# Nanobody mutations against an SH3 domain-containing protein

The target was an SH3 domain-containing protein from *Agathobaculum desmolans*.

Target sequence: MIQHYYPPAPPLTATVDTDGGAVPLRRTPDISAPVTAHAADGEALTVLNRSAGWLHVCSCGRDGYIPTDFIVLNY

Starting nanobody, numbered sequentially along the chain: QVQLQESGGGLVQAGGSLRLSCAASGRYASNLDMGWYRQAPGKERELVATITSGGIINYADSVRGRFTIARDNAKNTVYLQMNSLNPEDTAVYYCNAIRYVGGGIYELVYWGQGTQVTVSS

Here is the predicted structure of the unmutated complex.
């Protein structure tokens, strides 16, 4: 018994926008937090939520916080 | 804009030495924190040695006493002198650089393409 499936709305994404440098993703929205991954210039990230000056994002099964200064939201 | 060019990798016998070089170029190539990481097949990339723009050095425990990092700020180049090499040092060695932006608050990280080091027994 399968209901009519409504796919979720496409997730909000962001694109990393730097001069070629990768941006550390951090475990919490704090520049002293441990780095969990790096996001490359031009990488598309799925936005999970926002926290003043930071986005919680994921890519390739890894998640972390990135400063909003280095992203362009894809509406 | 920072580009990193590695050189000096190759094949060497156990007990031997190699010297890796990494030259930074581009608009923001000066005053970088720089370092070396390595990745062996099937393993995660791991830190080997770092040197800040001010000359503060850190080594992974596995290489301390055998490897020496140095920098030539006039050439925006870091070197990794690797002595007493053993087969466990076999890996692709990556140069990286860290540029601080936003008044020093944020990091941007740049990577080289990597250079293979192979230590035969």
């Amino acid at each position: 018994m399968i209901q009519h499936y409504y796919p979720p709305a496409p997730p909000l994404t962001a694109t990393v926008d730097t001069d070629g440098g990768a941006v550390p993703l951090r475990r919490t929205p704090d520049i002293s937090a441990p780095v969990t991954a790096h996001a490359a210039d031009g990488e598309a990230l799925t936005v999970l939520n926002r926290s003043a000056g930071w986005l919680h994002v994921c890519s390739c099964g890894r998640d972390g916080y990135i400063p909003t200064d280095f992203i362009v939201l894809n509406y | 804009q920072v580009q990193l060019q590695e050189s000096g990798g190759g094949l060497v016998q156990a007990g031997g030495s190699l010297r890796l070089s990494c030259a930074a170029s581009g608009r923001y190539a000066s005053n970088l924190d720089m370092g070396w990481y390595r990745q062996a097949p099937g393993k995660e990339r791991e830190l080997v040695a770092t040197i800040t723009s001010g000359g503060i050095i850190n080594y992974a425990d596995s290489v301390r006493g055998r490897f020496t990092i140095a920098r030539d700020n006039a050439k925006n180049t870091v070197y990794l002198q690797m002595n007493s090499l053993n087969p466990e040092d076999t890996a692709v060695y990556y140069c990286n650089a860290i540029r601080y932006v936003g008044g020093g608050i944020y990091e941007l990280v740049y990577w080289g393409q990597g250079t293979q080091v192979t230590v035969s027994s």

All structures and binding effects described here came from computational prediction, not laboratory tests.

## Step 1: E to Y at position 107

Binder E107, in CDR3, rested on target P24 and formed a salt bridge with target R26. The predicted effect of tyrosine was positive, and this design became the baseline. Y107 kept the P24 contact without the salt bridge. Aromatic rings pack well against proline, which may have outweighed the lost charge pair.

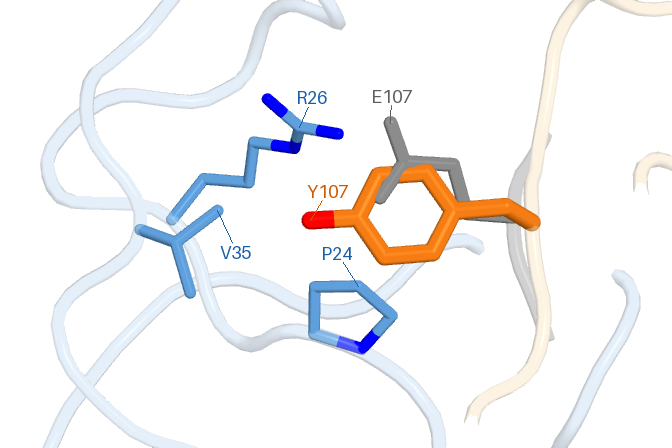
E to Y at position 107 near target P24, R26 and V35, with the old side chain gray, the new one orange and target residues blue. These views use one predicted model apiece and draw its polar contacts as dashes; the description keeps to bonds found in a majority of the models.

## Step 2: Y to T at position 28

In CDR1, binder Y28 only grazed target D19. The threonine variant was superior by the score and was carried forward. T28 hydrogen-bonded to D19, while binder V2 gained a backbone-to-backbone hydrogen bond with D19 and binder Q1 lost its backbone bond there. The shorter side chain probably placed its hydroxyl better, though the rearranged N-terminus may also have contributed.

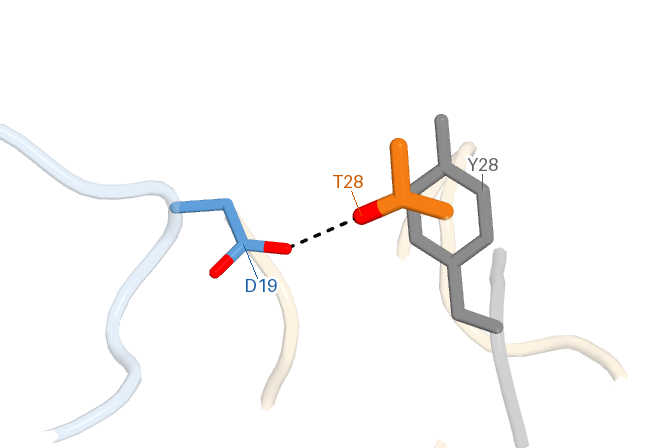
Y to T at position 28, with target D19.

## Step 3: Y to K at position 106

Binder Y106, in CDR3, lay against target I31, P67 and F70. Lysine had a strongly negative predicted effect and was dropped. K106 reached the same residues and added packing and a salt bridge with target D69. A thin, flexible chain was apparently a poor substitute for a ring on this hydrophobic patch.

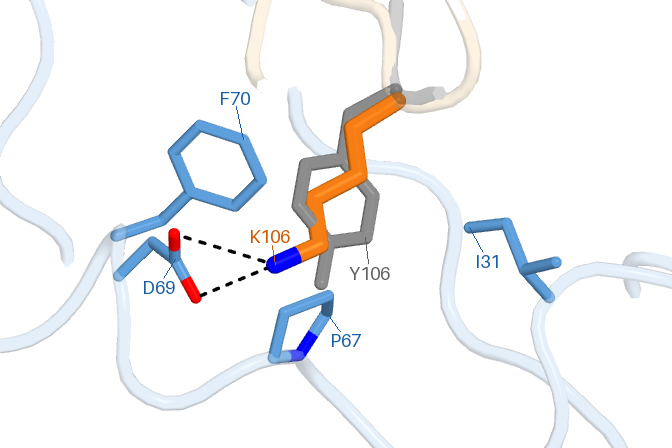
Y to K at position 106, with target I31, P67, D69 and F70.

## Step 4: A to S at position 29

Binder A29, in CDR1, had no consistent contact with the target. With serine the predicted effect was neutral, so the baseline stood. S29 made no lasting contact either, presumably leaving its hydroxyl without a target partner.

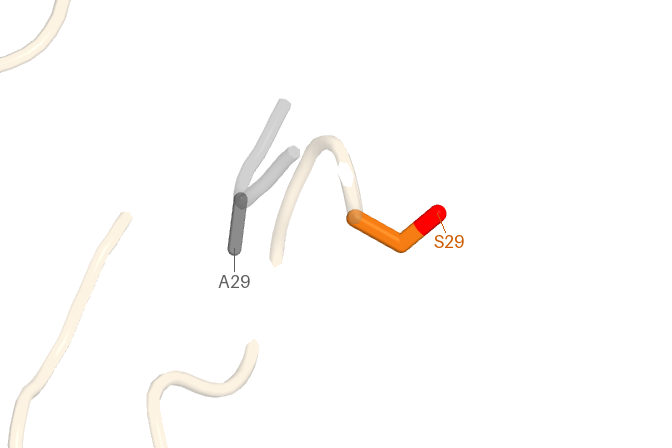
A to S at position 29, with the old binder overlaid on the new pose and no target residue close enough to draw.

## Step 5: L to D at position 108

Binder L108, in CDR3, nestled against target T18, G21, V23 and F70. The aspartate variant was far inferior by the score and was discarded. It could not be placed reliably on the target, so its contacts were unknown. Burying a charge in this largely nonpolar site would probably be costly.

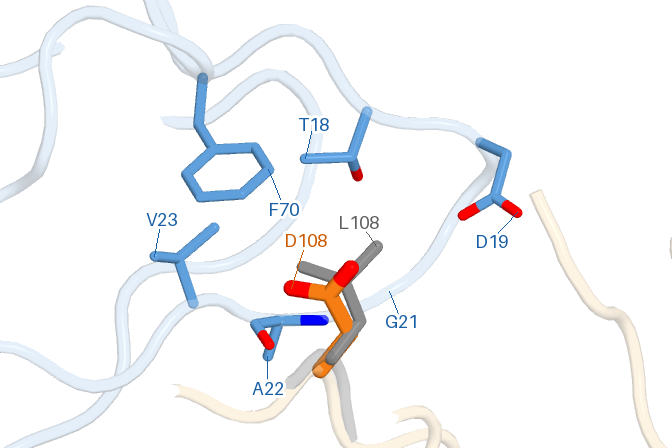
L to D at position 108, overlaid on the earlier design's pose, with target T18, D19, G21, A22, V23 and F70.

## Step 6: R to H at position 99

Binder R99, in CDR3, formed a salt bridge with target D19. The predicted effect of histidine was negative, and arginine stayed. H99 only brushed D19, likely because histidine is shorter and mostly uncharged at neutral pH.

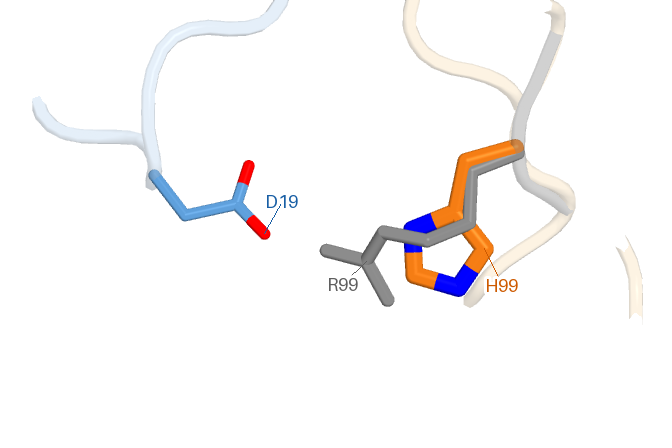
R to H at position 99, with target D19.

## Step 7: V to A at position 109

Binder V109, in CDR3, touched target H38 and shared a backbone hydrogen bond with target A22. By the score, alanine was inferior and was not kept. The backbone bond survived, but the packing on H38 disappeared. Binder Y107 gained a hydrogen bond to H38, which seemingly did not compensate.

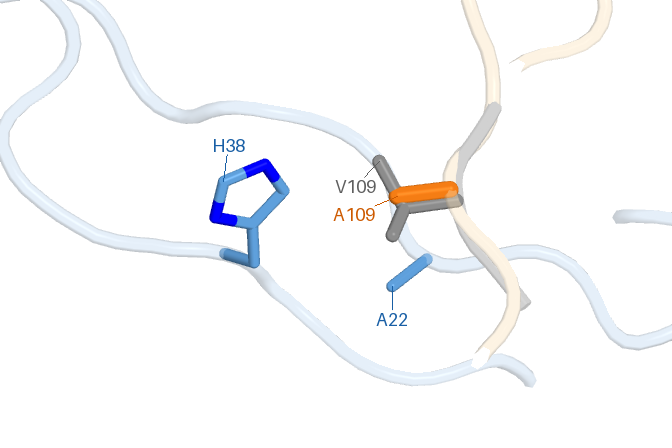
V to A at position 109, with target A22 and H38.

## Step 8: R to K at position 99

Binder R99 was still paired with target D19. Lysine had a positive predicted effect and entered the baseline. K99 formed the same salt bridge, so the contacts did not explain the gain. Its smaller charged tip may have fitted better among the binder residues gathered around D19.

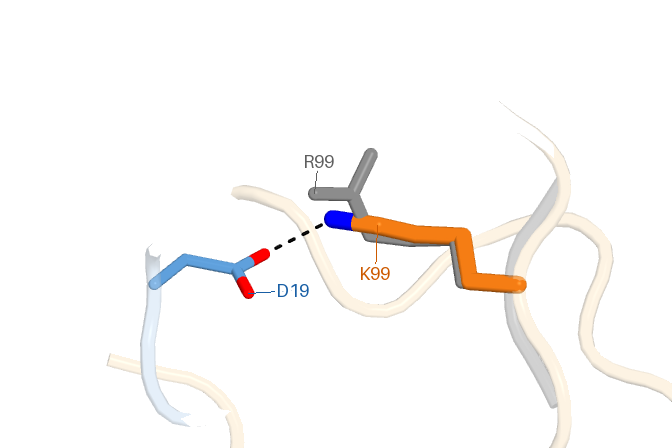
R to K at position 99, with target D19.

## Step 9: T to N at position 28

Binder T28 hydrogen-bonded to target D19. The asparagine variant came out inferior by the score, and threonine remained. N28 had no persistent target contact. Asparagine can also donate hydrogen bonds, so the reach and geometry of threonine probably mattered more than polarity alone.

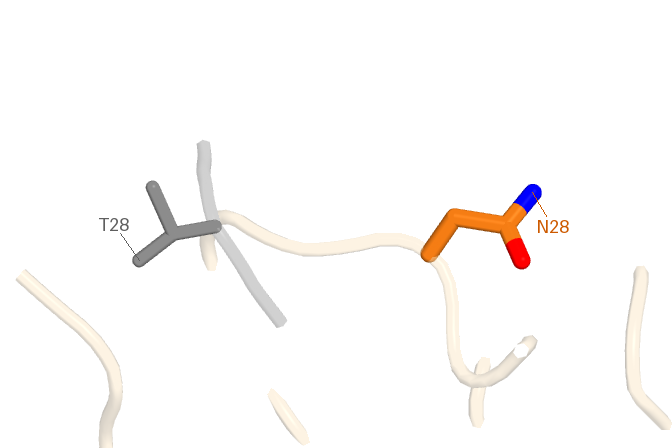
T to N at position 28, with the old binder overlaid on the new pose and no target residue close enough to draw.

## Step 10: Y to K at position 106

In the baseline now carrying K99, binder Y106 still covered target I31, P67 and F70. The predicted effect of lysine was again strongly negative, and tyrosine stayed. K106 touched all three and formed a salt bridge with target D69, reinforcing the inference that a charge pair could not replace the ring.

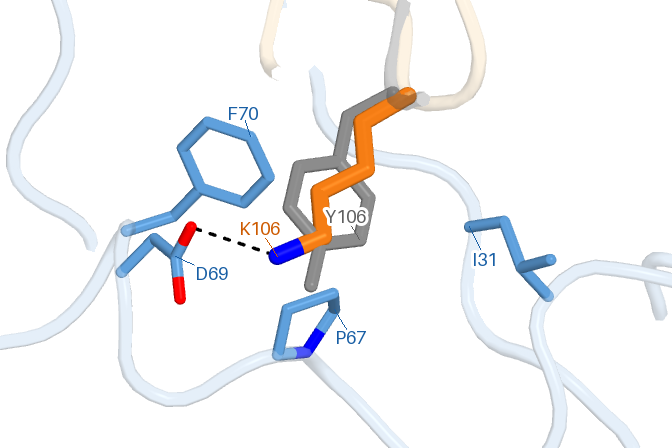
Y to K at position 106, with target I31, P67, D69 and F70.

## Step 11: V to L at position 101

Binder V101, in CDR3, leaned on target F70. Leucine was inferior by the score and was set aside. L101 also touched F70, so the contacts offered no clear explanation. The longer side chain may have fitted less comfortably.

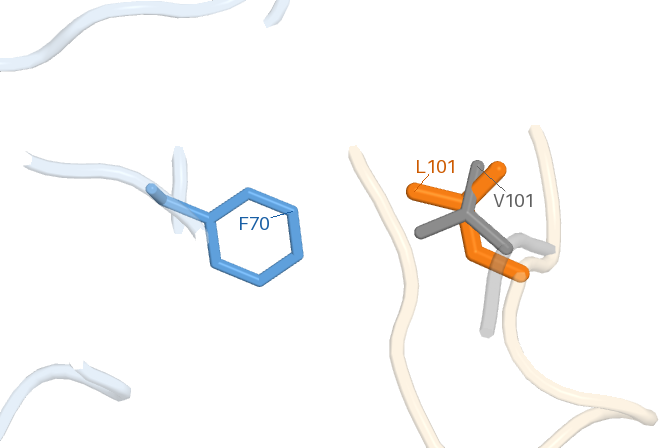
V to L at position 101, with target F70.

## Step 12: I to R at position 105

Binder I105, in CDR3, packed against target I31. Arginine left the score essentially level, and the baseline was unchanged. R105 kept that contact, perhaps using the nonpolar part of its chain while its charge stayed in solvent.

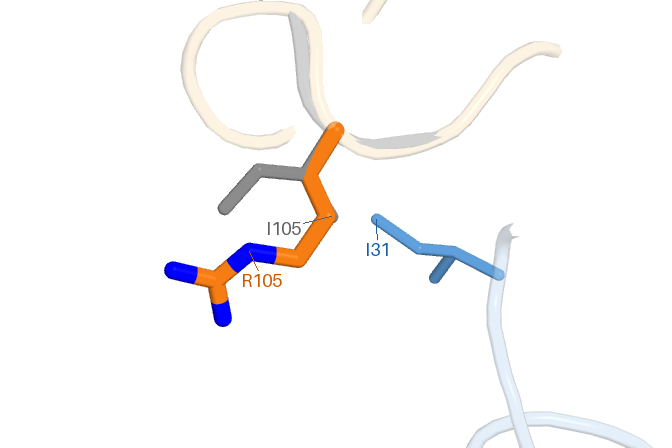
I to R at position 105, with target I31.

## Step 13: G to D at position 103

Binder G103, in CDR3, made no regular target contact. The predicted effect of aspartate was negligible, and glycine was retained. D103 did not engage the target either, suggesting room for a charge at this point in the loop.

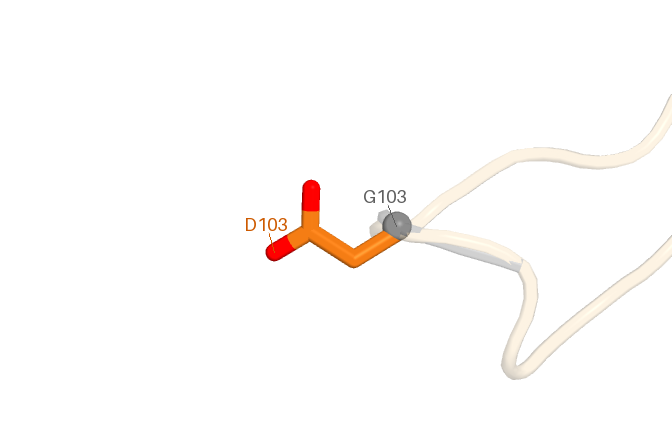
G to D at position 103, with no target residue close enough to draw.

## Step 14: Y to V at position 106

Binder Y106 spanned target I31, P67 and F70. With valine the design was far inferior by the score and was not adopted. V106 reached only F70. Together with the lysine results, this suggested that the patch needed a broad ring, with neither length nor hydrophobicity sufficient alone.

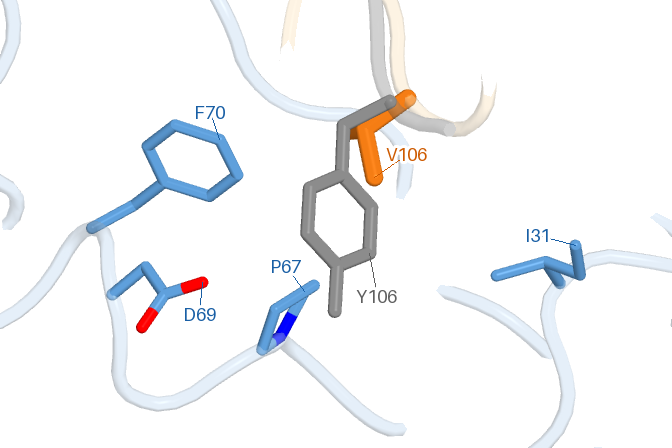
Y to V at position 106, with target I31, P67, D69 and F70.

## Step 15: V to F at position 101

Binder V101 sat against target F70. Phenylalanine produced a large negative predicted effect, so valine stayed. F101 still contacted F70, leaving the cause uncertain. The decline from valine to leucine to phenylalanine was consistent with limited space.

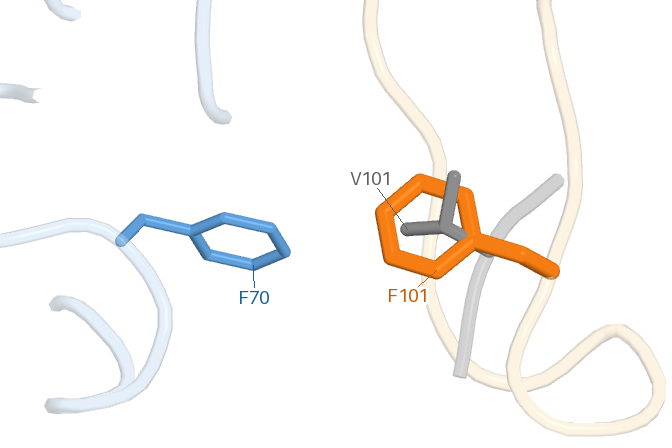
V to F at position 101, with target F70.

## Step 16: Y to S at position 107

Binder Y107 rested on target P24. The serine variant was much inferior by the score and was dropped. S107 only skimmed target A22, V23, P24 and R26. Hydrogen bonds also vanished from binder V2 and T28 to target D19, and from binder Q1 to target D41. Removing the ring may have loosened the whole pose.

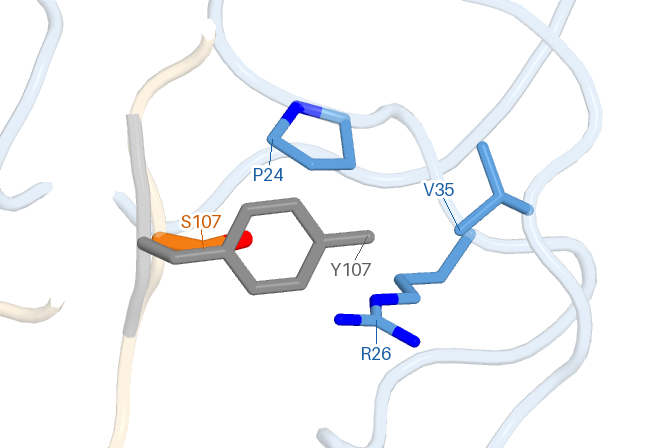
Y to S at position 107, with target P24, R26 and V35.

## Step 17: K to N at position 99

Binder K99 held the salt bridge with target D19. For asparagine the predicted effect was negative, and lysine was kept. N99 hardly reached D19. Like histidine, it probably lacked the length and positive charge that lysine and arginine supplied.

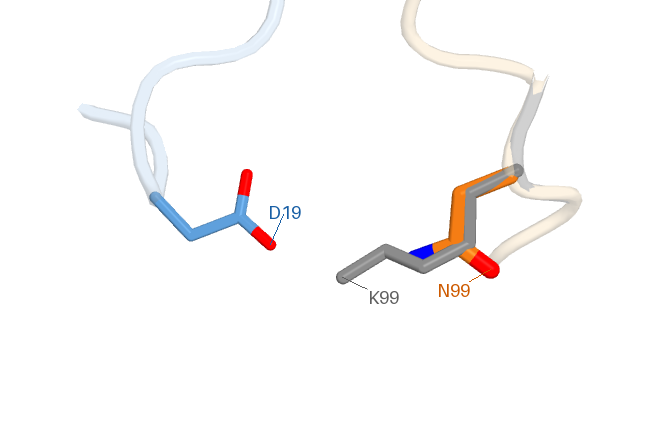
K to N at position 99, with target D19.

## The resulting design

The best design carried three mutations: E to Y at position 107, Y to T at position 28 and R to K at position 99. It was far superior to the start by the score, and its interface was predicted with confidence.

Final sequence: QVQLQESGGGLVQAGGSLRLSCAASGRTASNLDMGWYRQAPGKERELVATITSGGIINYADSVRGRFTIARDNAKNTVYLQMNSLNPEDTAVYYCNAIKYVGGGIYYLVYWGQGTQVTVSS

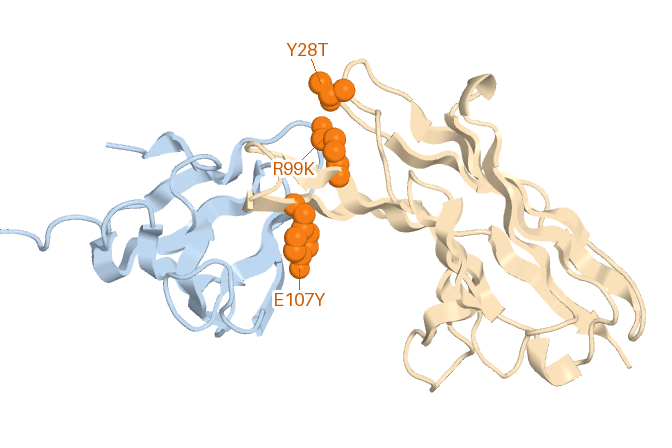
The whole final complex, with the target pale blue, the binder pale orange and side chains that differ from the start as orange spheres.

## What this target wants from a binder

The predictions favored a cluster of polar contacts around target D19. Binder position 99 needed a long, positively charged side chain, preferably lysine, and position 28 did best with threonine. Binder Y110 and the backbone of binder V2 also hydrogen-bonded to D19, although neither was mutated.

CDR3 supplied most of the packing. The predictions favored binder Y106 across target I31, P67 and F70, binder Y107 on target P24, and nonpolar binder L108 against target T18, G21, V23 and F70. Valine was preferred at binder position 101, beside target F70, and at 109, where it touched target H38 and paired its backbone with target A22. Binder positions 29, 103 and 105 each tolerated the one substitution tried, without benefit.

The changes to avoid, by these predictions, were shrinking binder positions 106, 107 or 109, enlarging 101, putting an acid at 108, removing the charge at 99, and trading the ring at 106 for a salt bridge.